# Designing a nanobody against a MoaD/ThiS family protein

The starting design is a nanobody that meets its target, a MoaD/ThiS family protein from the TACK group of archaea, with its three CDR loops and part of its framework. The structures and binding effects described here are computed predictions and may be mistaken.

Target: MQVKVRAFGELAKVLGREITLDVPTGSTVGDLLAKLGKGEKLVWEAASGDYQEQRLIILLGGLNIQFLNKEKTKLNDGDTVSLLPPAGGG

Starting nanobody: QVQLQESGGGLVQAGGSLRLSCAVSGITVSIYATYWYRQAPGKQRELVAIILSNGSPYYADSAKGRFTISRDNTKNTVYLQMDNLKPEDTAVYYCNAERRSANYWGQGTQVTVSS

Numbering is sequential along each chain. The binder's CDR2 residues Ile50, Leu52 and Tyr58 cover the target's strand residues Leu59 and Leu84. CDR3 follows the target's loop from Leu60 to Leu63, while binder Tyr35, Tyr37 and Glu98 bond to target Arg6. Each mutant is made from, and compared with, the best design so far, called the reference.

## Mutant 1

Tyr35Leu + Leu52Phe ranks far worse than the starting design. In CDR1, leucine lacks the hydroxyl with which Tyr35 hydrogen-bonds to target Arg6. In CDR2, phenylalanine adds bulk where Leu52 rests against target Leu59. No reliable binding mode emerges, and either substitution could be responsible.

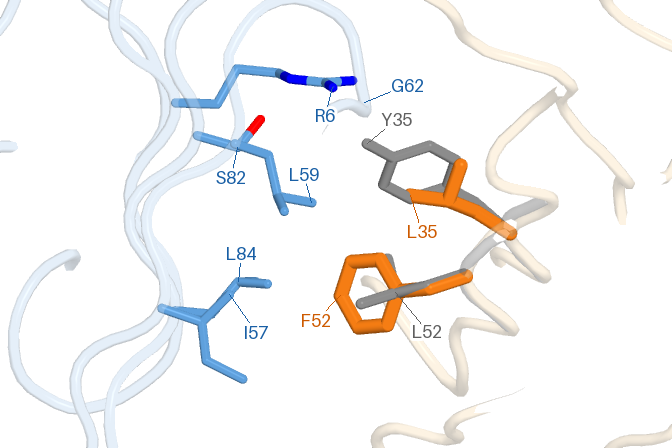
Tyr35Leu + Leu52Phe is overlaid on the earlier pose near target Arg6 and Leu59, with old side chains gray, new ones orange and target residues blue. Throughout, dashed lines are the polar contacts of just the one model drawn; a bond that most other predictions lack is treated as absent in the text.

## Mutant 2

Ala33Val + Asn54Asp scores far below the reference. CDR1's small Ala33 lies against target Gly62, where a branched valine may not fit. CDR2's Asn54 only grazes target Phe67, and aspartate would put a charge beside that ring. The predicted complex is too uncertain to test either idea.

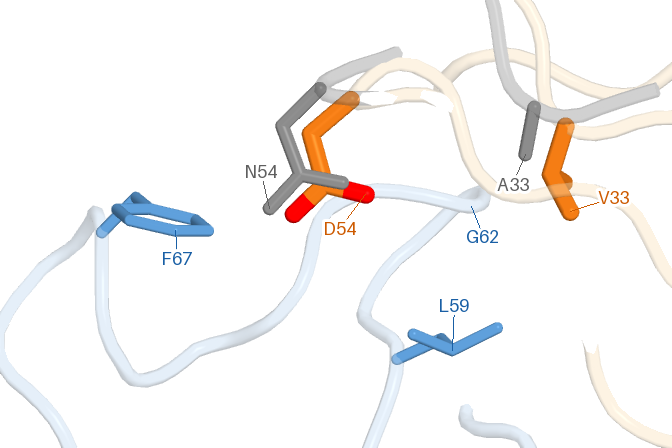
Ala33Val + Asn54Asp is shown near target Gly62 and Phe67.

## Mutant 3

Tyr59Lys + Asn103Glu is predicted to bind more tightly and becomes the reference. Binder position 59, in CDR2, makes no lasting contact before or after. In CDR3, Asn103 has no steady partner, but Glu103 forms a salt bridge with target Arg6, the likely source of the gain.

Binder Tyr58 also picks up target Ile57. The design advances even though Tyr35 and Tyr37 lose their hydrogen bonds to target Arg6, and Arg99 its backbone bond to target Gly61.

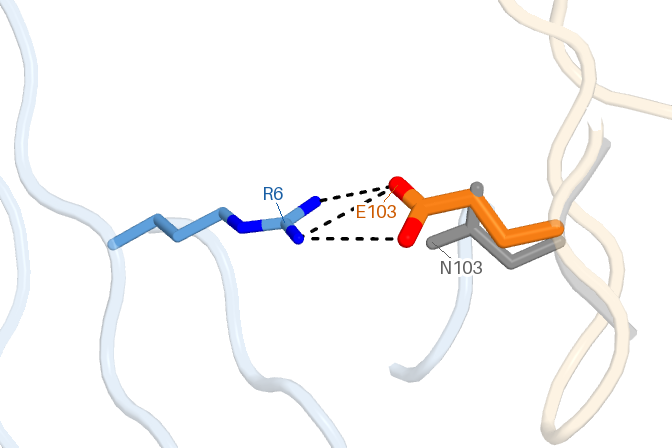
Asn103Glu is shown with target Arg6.

## Mutant 4

Asn54Pro + Lys59Tyr ranks better and is carried forward. The restored Tyr59 still has no steady contact, whereas Pro54 settles against target Phe67, which asparagine only brushed. Proline's nonpolar ring suits an aromatic face and may also stiffen CDR2, making it the likelier contributor.

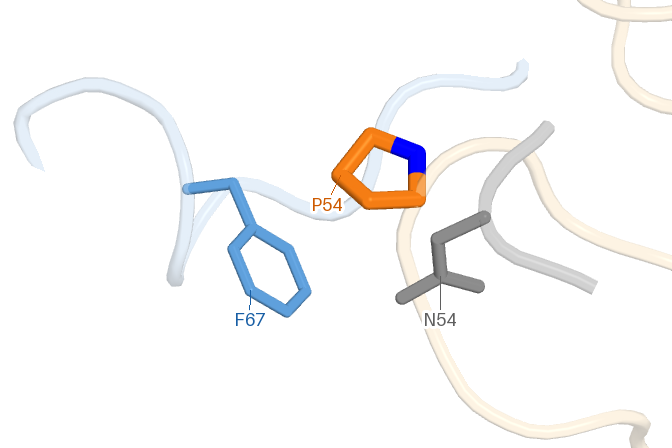
Asn54Pro is shown with target Phe67.

## Mutant 5

Ile50Met + Arg99Gln is predicted to bind much more weakly. The longer Met50 keeps target Leu84 and also reaches Phe8, while CDR3 position 99 stays marginal. However, the binder shifts, gaining contacts around target Gly62 and Leu63 as Tyr58 loses target Ile57 and its hydrogen bond to the Pro85 backbone. The extra reach may come at the cost of Tyr58's seating.

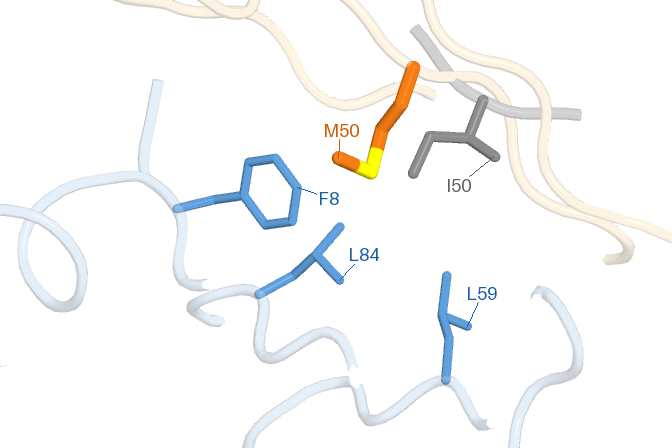
Ile50Met is shown with target Phe8, Leu59 and Leu84.

## Mutant 6

Leu52Val + Glu98Thr ranks far worse. Both side chains shorten, so valine may fall short of target Leu59, and threonine may not replace Glu98, which lies along target Gly61 and Gly62 and hydrogen-bonds to the latter's backbone. The mutant finds no dependable placement.

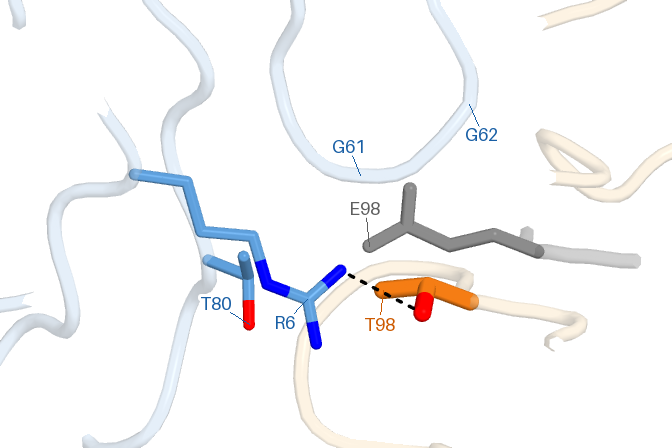
Glu98Thr is shown near target Arg6, Gly61 and Gly62.

## Mutant 7

Pro54Lys + Glu103Gln scores far below the reference. Lys54 still contacts target Phe67, but neutral Gln103 loses the salt bridge to target Arg6 and merely skims Thr80. Framework Gln44 also loses its packing against target Arg17. Glutamine is about the size of glutamate, which suggests that the charge matters, although losing the proline may contribute.

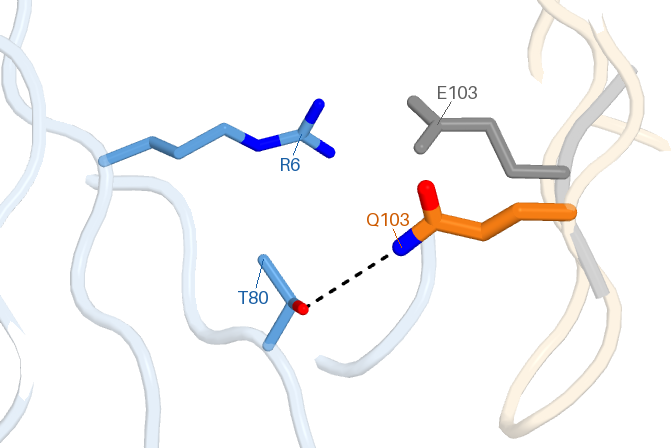
Glu103Gln is shown with target Arg6 and Thr80.

## Mutant 8

Tyr58Arg + Arg100His is predicted to bind far more weakly. The first substitution replaces an aromatic ring on target Ile57 and Leu84 with a flexible, charged chain. The second removes a CDR3 arginine that lies against target Leu60 and pairs with Asp79. With no trustworthy complex, their effects cannot be separated.

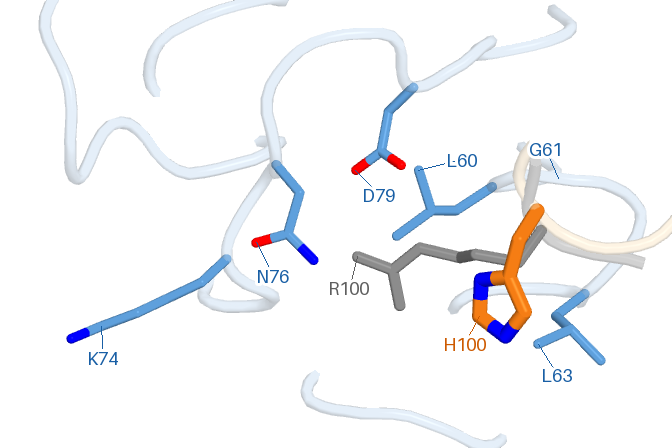
Arg100His is overlaid on the earlier pose near target Leu60, Gly61 and Asp79.

## Mutant 9

Leu52Gln + Arg100Ile ranks far worse, with no settled binding mode. Glutamine brings a polar amide to the hydrophobic contact with target Leu59. Isoleucine branches close to the backbone, which might disturb the main-chain hydrogen bond between binder position 100 and target Gly61.

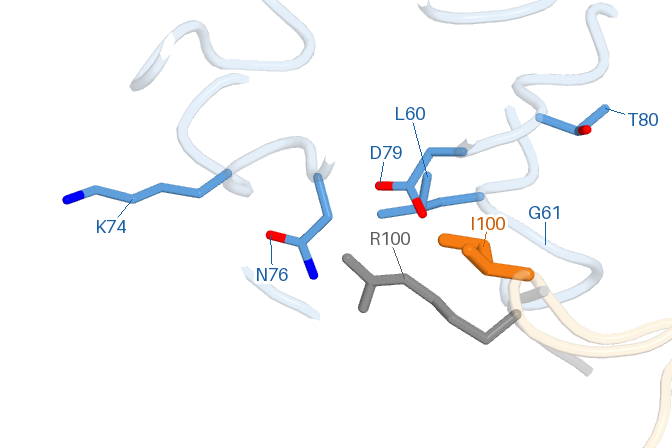
Arg100Ile is overlaid on the earlier pose near target Leu60, Gly61 and Asp79.

## Mutant 10

Arg100Pro + Glu103Met scores below the reference. Pro100 touches target Gly61 but, having no backbone NH to donate, loses the hydrogen bond, along with arginine's contacts to Leu60 and Asp79. Met103 lies against target Arg6 and Thr80 without a salt bridge. The binder shifts, and Tyr58 again lets go of target Ile57 and its bond to Pro85.

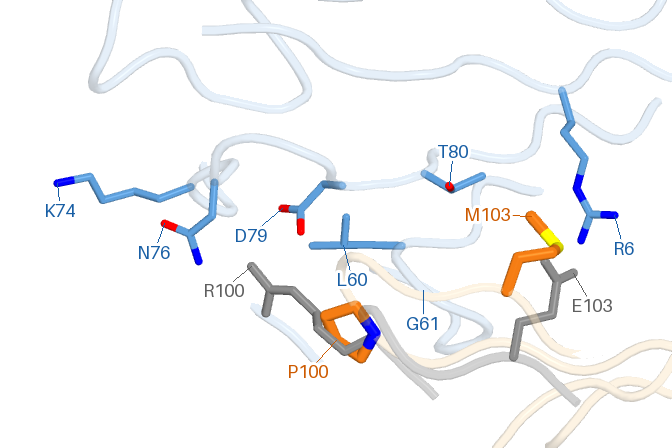
Arg100Pro + Glu103Met is shown with target Arg6, Gly61 and Thr80.

## Mutant 11

Leu52Tyr + Glu103Tyr is predicted to bind more weakly. Tyr52 spreads over target Ile57, Leu59 and Leu84, while Tyr103 trades the salt bridge for packing against target Lys4, Arg6 and Thr80. As the binder moves, Tyr58 loses target Ile57, Leu84 and its bond to Pro85. The new ring at position 52 appears to compete for the surface that Tyr58 occupied.

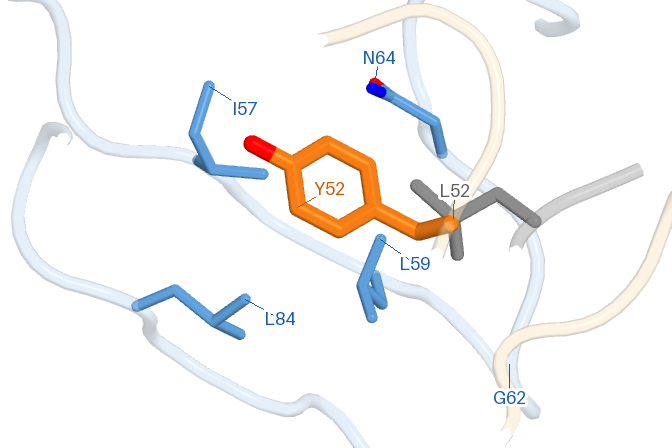
Leu52Tyr is shown with target Ile57, Leu59 and Leu84.

## Mutant 12

Ile50Phe + Pro54Ser ranks far below the reference. Phenylalanine may be too large for Ile50's place against target Leu84, and serine offers target Phe67 little nonpolar surface. Both explanations are tentative because the complex is poorly defined.

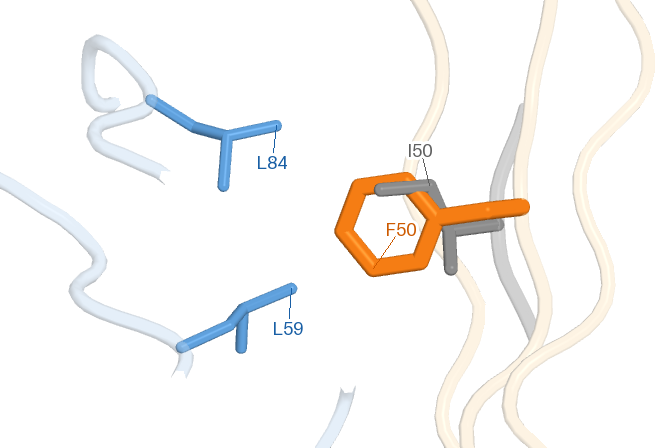
Ile50Phe is shown near target Leu59 and Leu84.

## Mutant 13

Glu98Asp + Arg100Leu is predicted to bind much more weakly, with no convincing arrangement on the target. Aspartate keeps the charge but may be too short to reach the backbone of target Gly62. Leucine keeps bulk at position 100 but cannot pair with target Asp79.

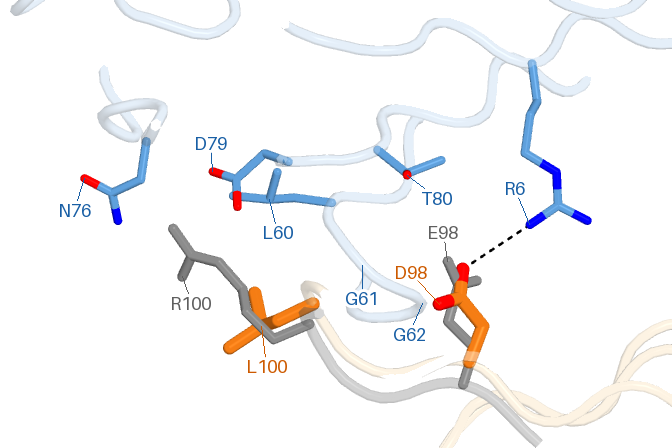
Glu98Asp + Arg100Leu is shown near target Gly61, Gly62 and Asp79.

## Mutant 14

Ala33Val + Pro54Asn scores far below the reference and cannot be placed reliably. Returning to asparagine presumably weakens the contact with target Phe67. Yet earlier designs dock with Asn54, and both mutants carrying Val33 fail to, which points toward crowding at target Gly62.

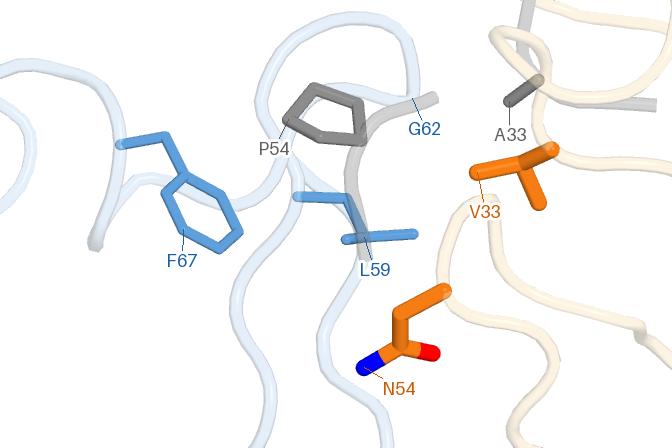
Ala33Val + Pro54Asn is shown near target Gly62 and Phe67.

## Mutant 15

Gly55Asp + Tyr58Glu ranks far worse and has no well-defined position on the target. Both substitutions add negative charge to CDR2 near nonpolar surface, Asp55 beside target Phe67 and Glu58 at Ile57 and Leu84. The tyrosine that hydrogen-bonds to the target's Pro85 backbone is also gone.

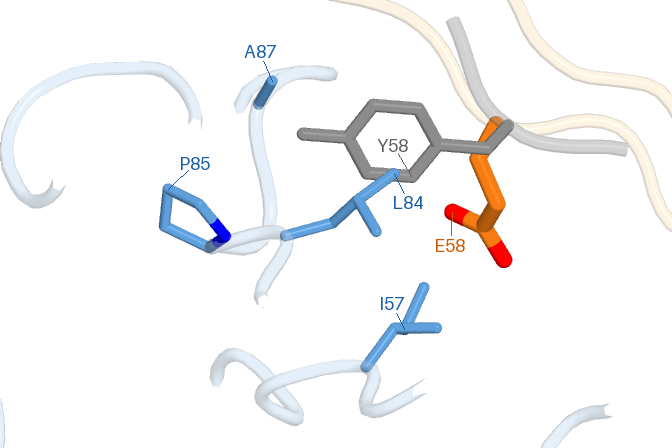
Tyr58Glu is shown near target Ile57, Leu84 and Pro85.

## Mutant 16

Ser53Thr + Arg100Ser scores above the reference and replaces it. CDR2 position 53 only brushes target Leu63 in either form. Ser100 keeps the backbone hydrogen bond to target Gly61 but gives up Leu60 and the Asp79 salt bridge, and Glu98 loses its hydrogen bond to target Gly62.

These contacts do not explain the gain. They do show that arginine's salt bridge is dispensable here, so its loss probably does not account for the earlier results at position 100.

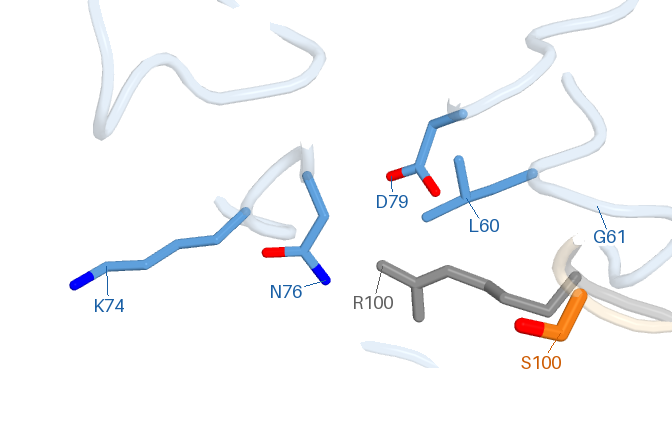
Arg100Ser is shown with target Leu60, Gly61 and Asp79.

## Mutant 17

Tyr58Val + Glu98His is predicted to bind far more weakly than the new reference. Tyr58 spans target Ile57, Leu84, Pro85 and Ala87, whereas valine only skims the first two and loses the backbone hydrogen bond. Hydrophobicity alone seems insufficient. His98 keeps target Gly61 but exchanges Gly62 for Thr80, which may add to the loss.

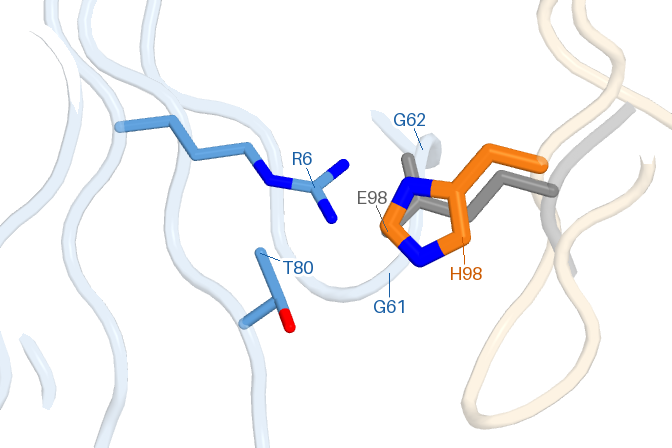
Glu98His is shown with target Gly61, Gly62 and Thr80.

## Mutant 18

Pro54Glu + Gly55Leu ranks worse. Glu54 still touches target Phe67, and Leu55 lies against both Asn64 and Phe67, where glycine had little contact. Added contact does not explain a decline, but the loop may depend on the backbone shapes that proline and glycine favor.

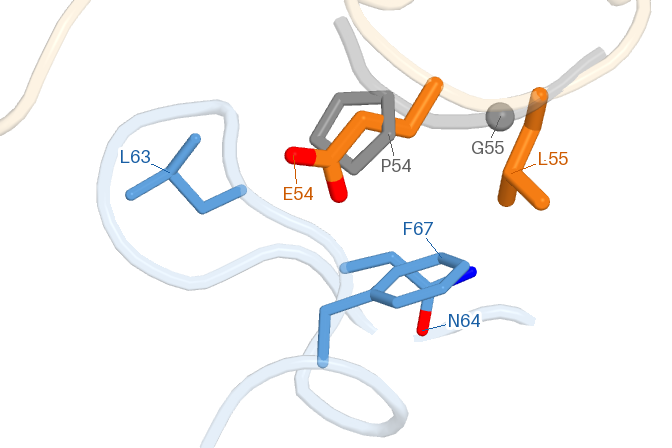
Pro54Glu + Gly55Leu is shown with target Asn64 and Phe67.

## Mutant 19

Gly55Ser + Glu103Met scores far below the reference. Ser55 gains a hydrogen bond to target Asn64, while Met103 loses the salt bridge and hardly reaches target Arg6. Binder Tyr35, Tyr37 and Glu98 bond to Arg6 instead, as in the starting design, but this apparently does not make up for losing Glu103, Gly55 or both.

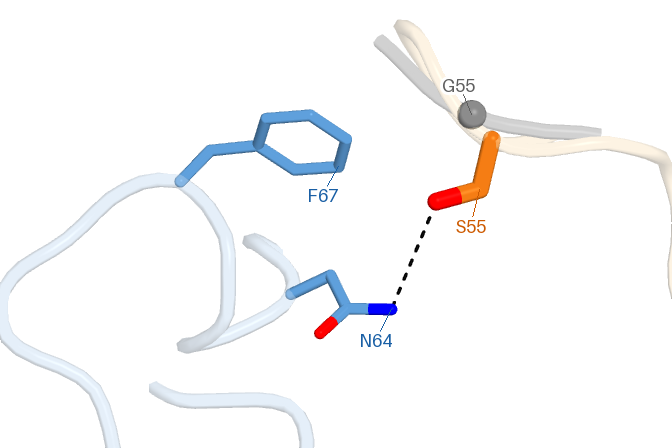
Gly55Ser is shown with target Asn64 and Phe67.

## The final design

Mutant 16 is the best overall, carrying Ser53Thr + Asn54Pro + Arg100Ser + Asn103Glu. It ranks far better than the starting design, and its interface is predicted with confidence.

Final nanobody: QVQLQESGGGLVQAGGSLRLSCAVSGITVSIYATYWYRQAPGKQRELVAIILTPGSPYYADSAKGRFTISRDNTKNTVYLQMDNLKPEDTAVYYCNAERSSAEYWGQGTQVTVSS

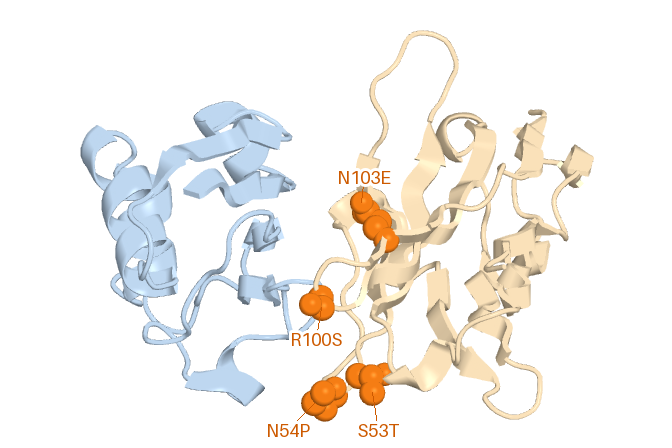
The final complex has the target in pale blue and the binder in pale orange, with side chains that differ from the start as orange spheres.

## What this target wants

Every mutant pairs two substitutions, so preferences at single positions remain inferences. The predictions favor a fitted hydrophobic surface on CDR2: medium-sized Ile50 and Leu52 against target Leu84 and Leu59, and Pro54 against target Phe67, followed by Gly55. Tyr58 supplies both a broad ring over target Ile57 and Leu84 and a hydrogen bond to the Pro85 backbone.

In CDR3, they favor a negative charge at position 103 for target Arg6, Glu98 along target Gly61 and Gly62, and a small serine at position 100 whose backbone bonds to Gly61. CDR1's Ala33 is best left small beside target Gly62. Framework Tyr37 and Leu47 cover target Phe8, and Gln44 holds target Arg17.

The predictions disfavor resizing positions 33, 50 or 52, replacing Tyr58 or Glu98, adding charge to CDR2's contact face, and neutralizing Glu103. Extra contacts are a poor trade when they displace Tyr58 or cost Glu103 its salt bridge.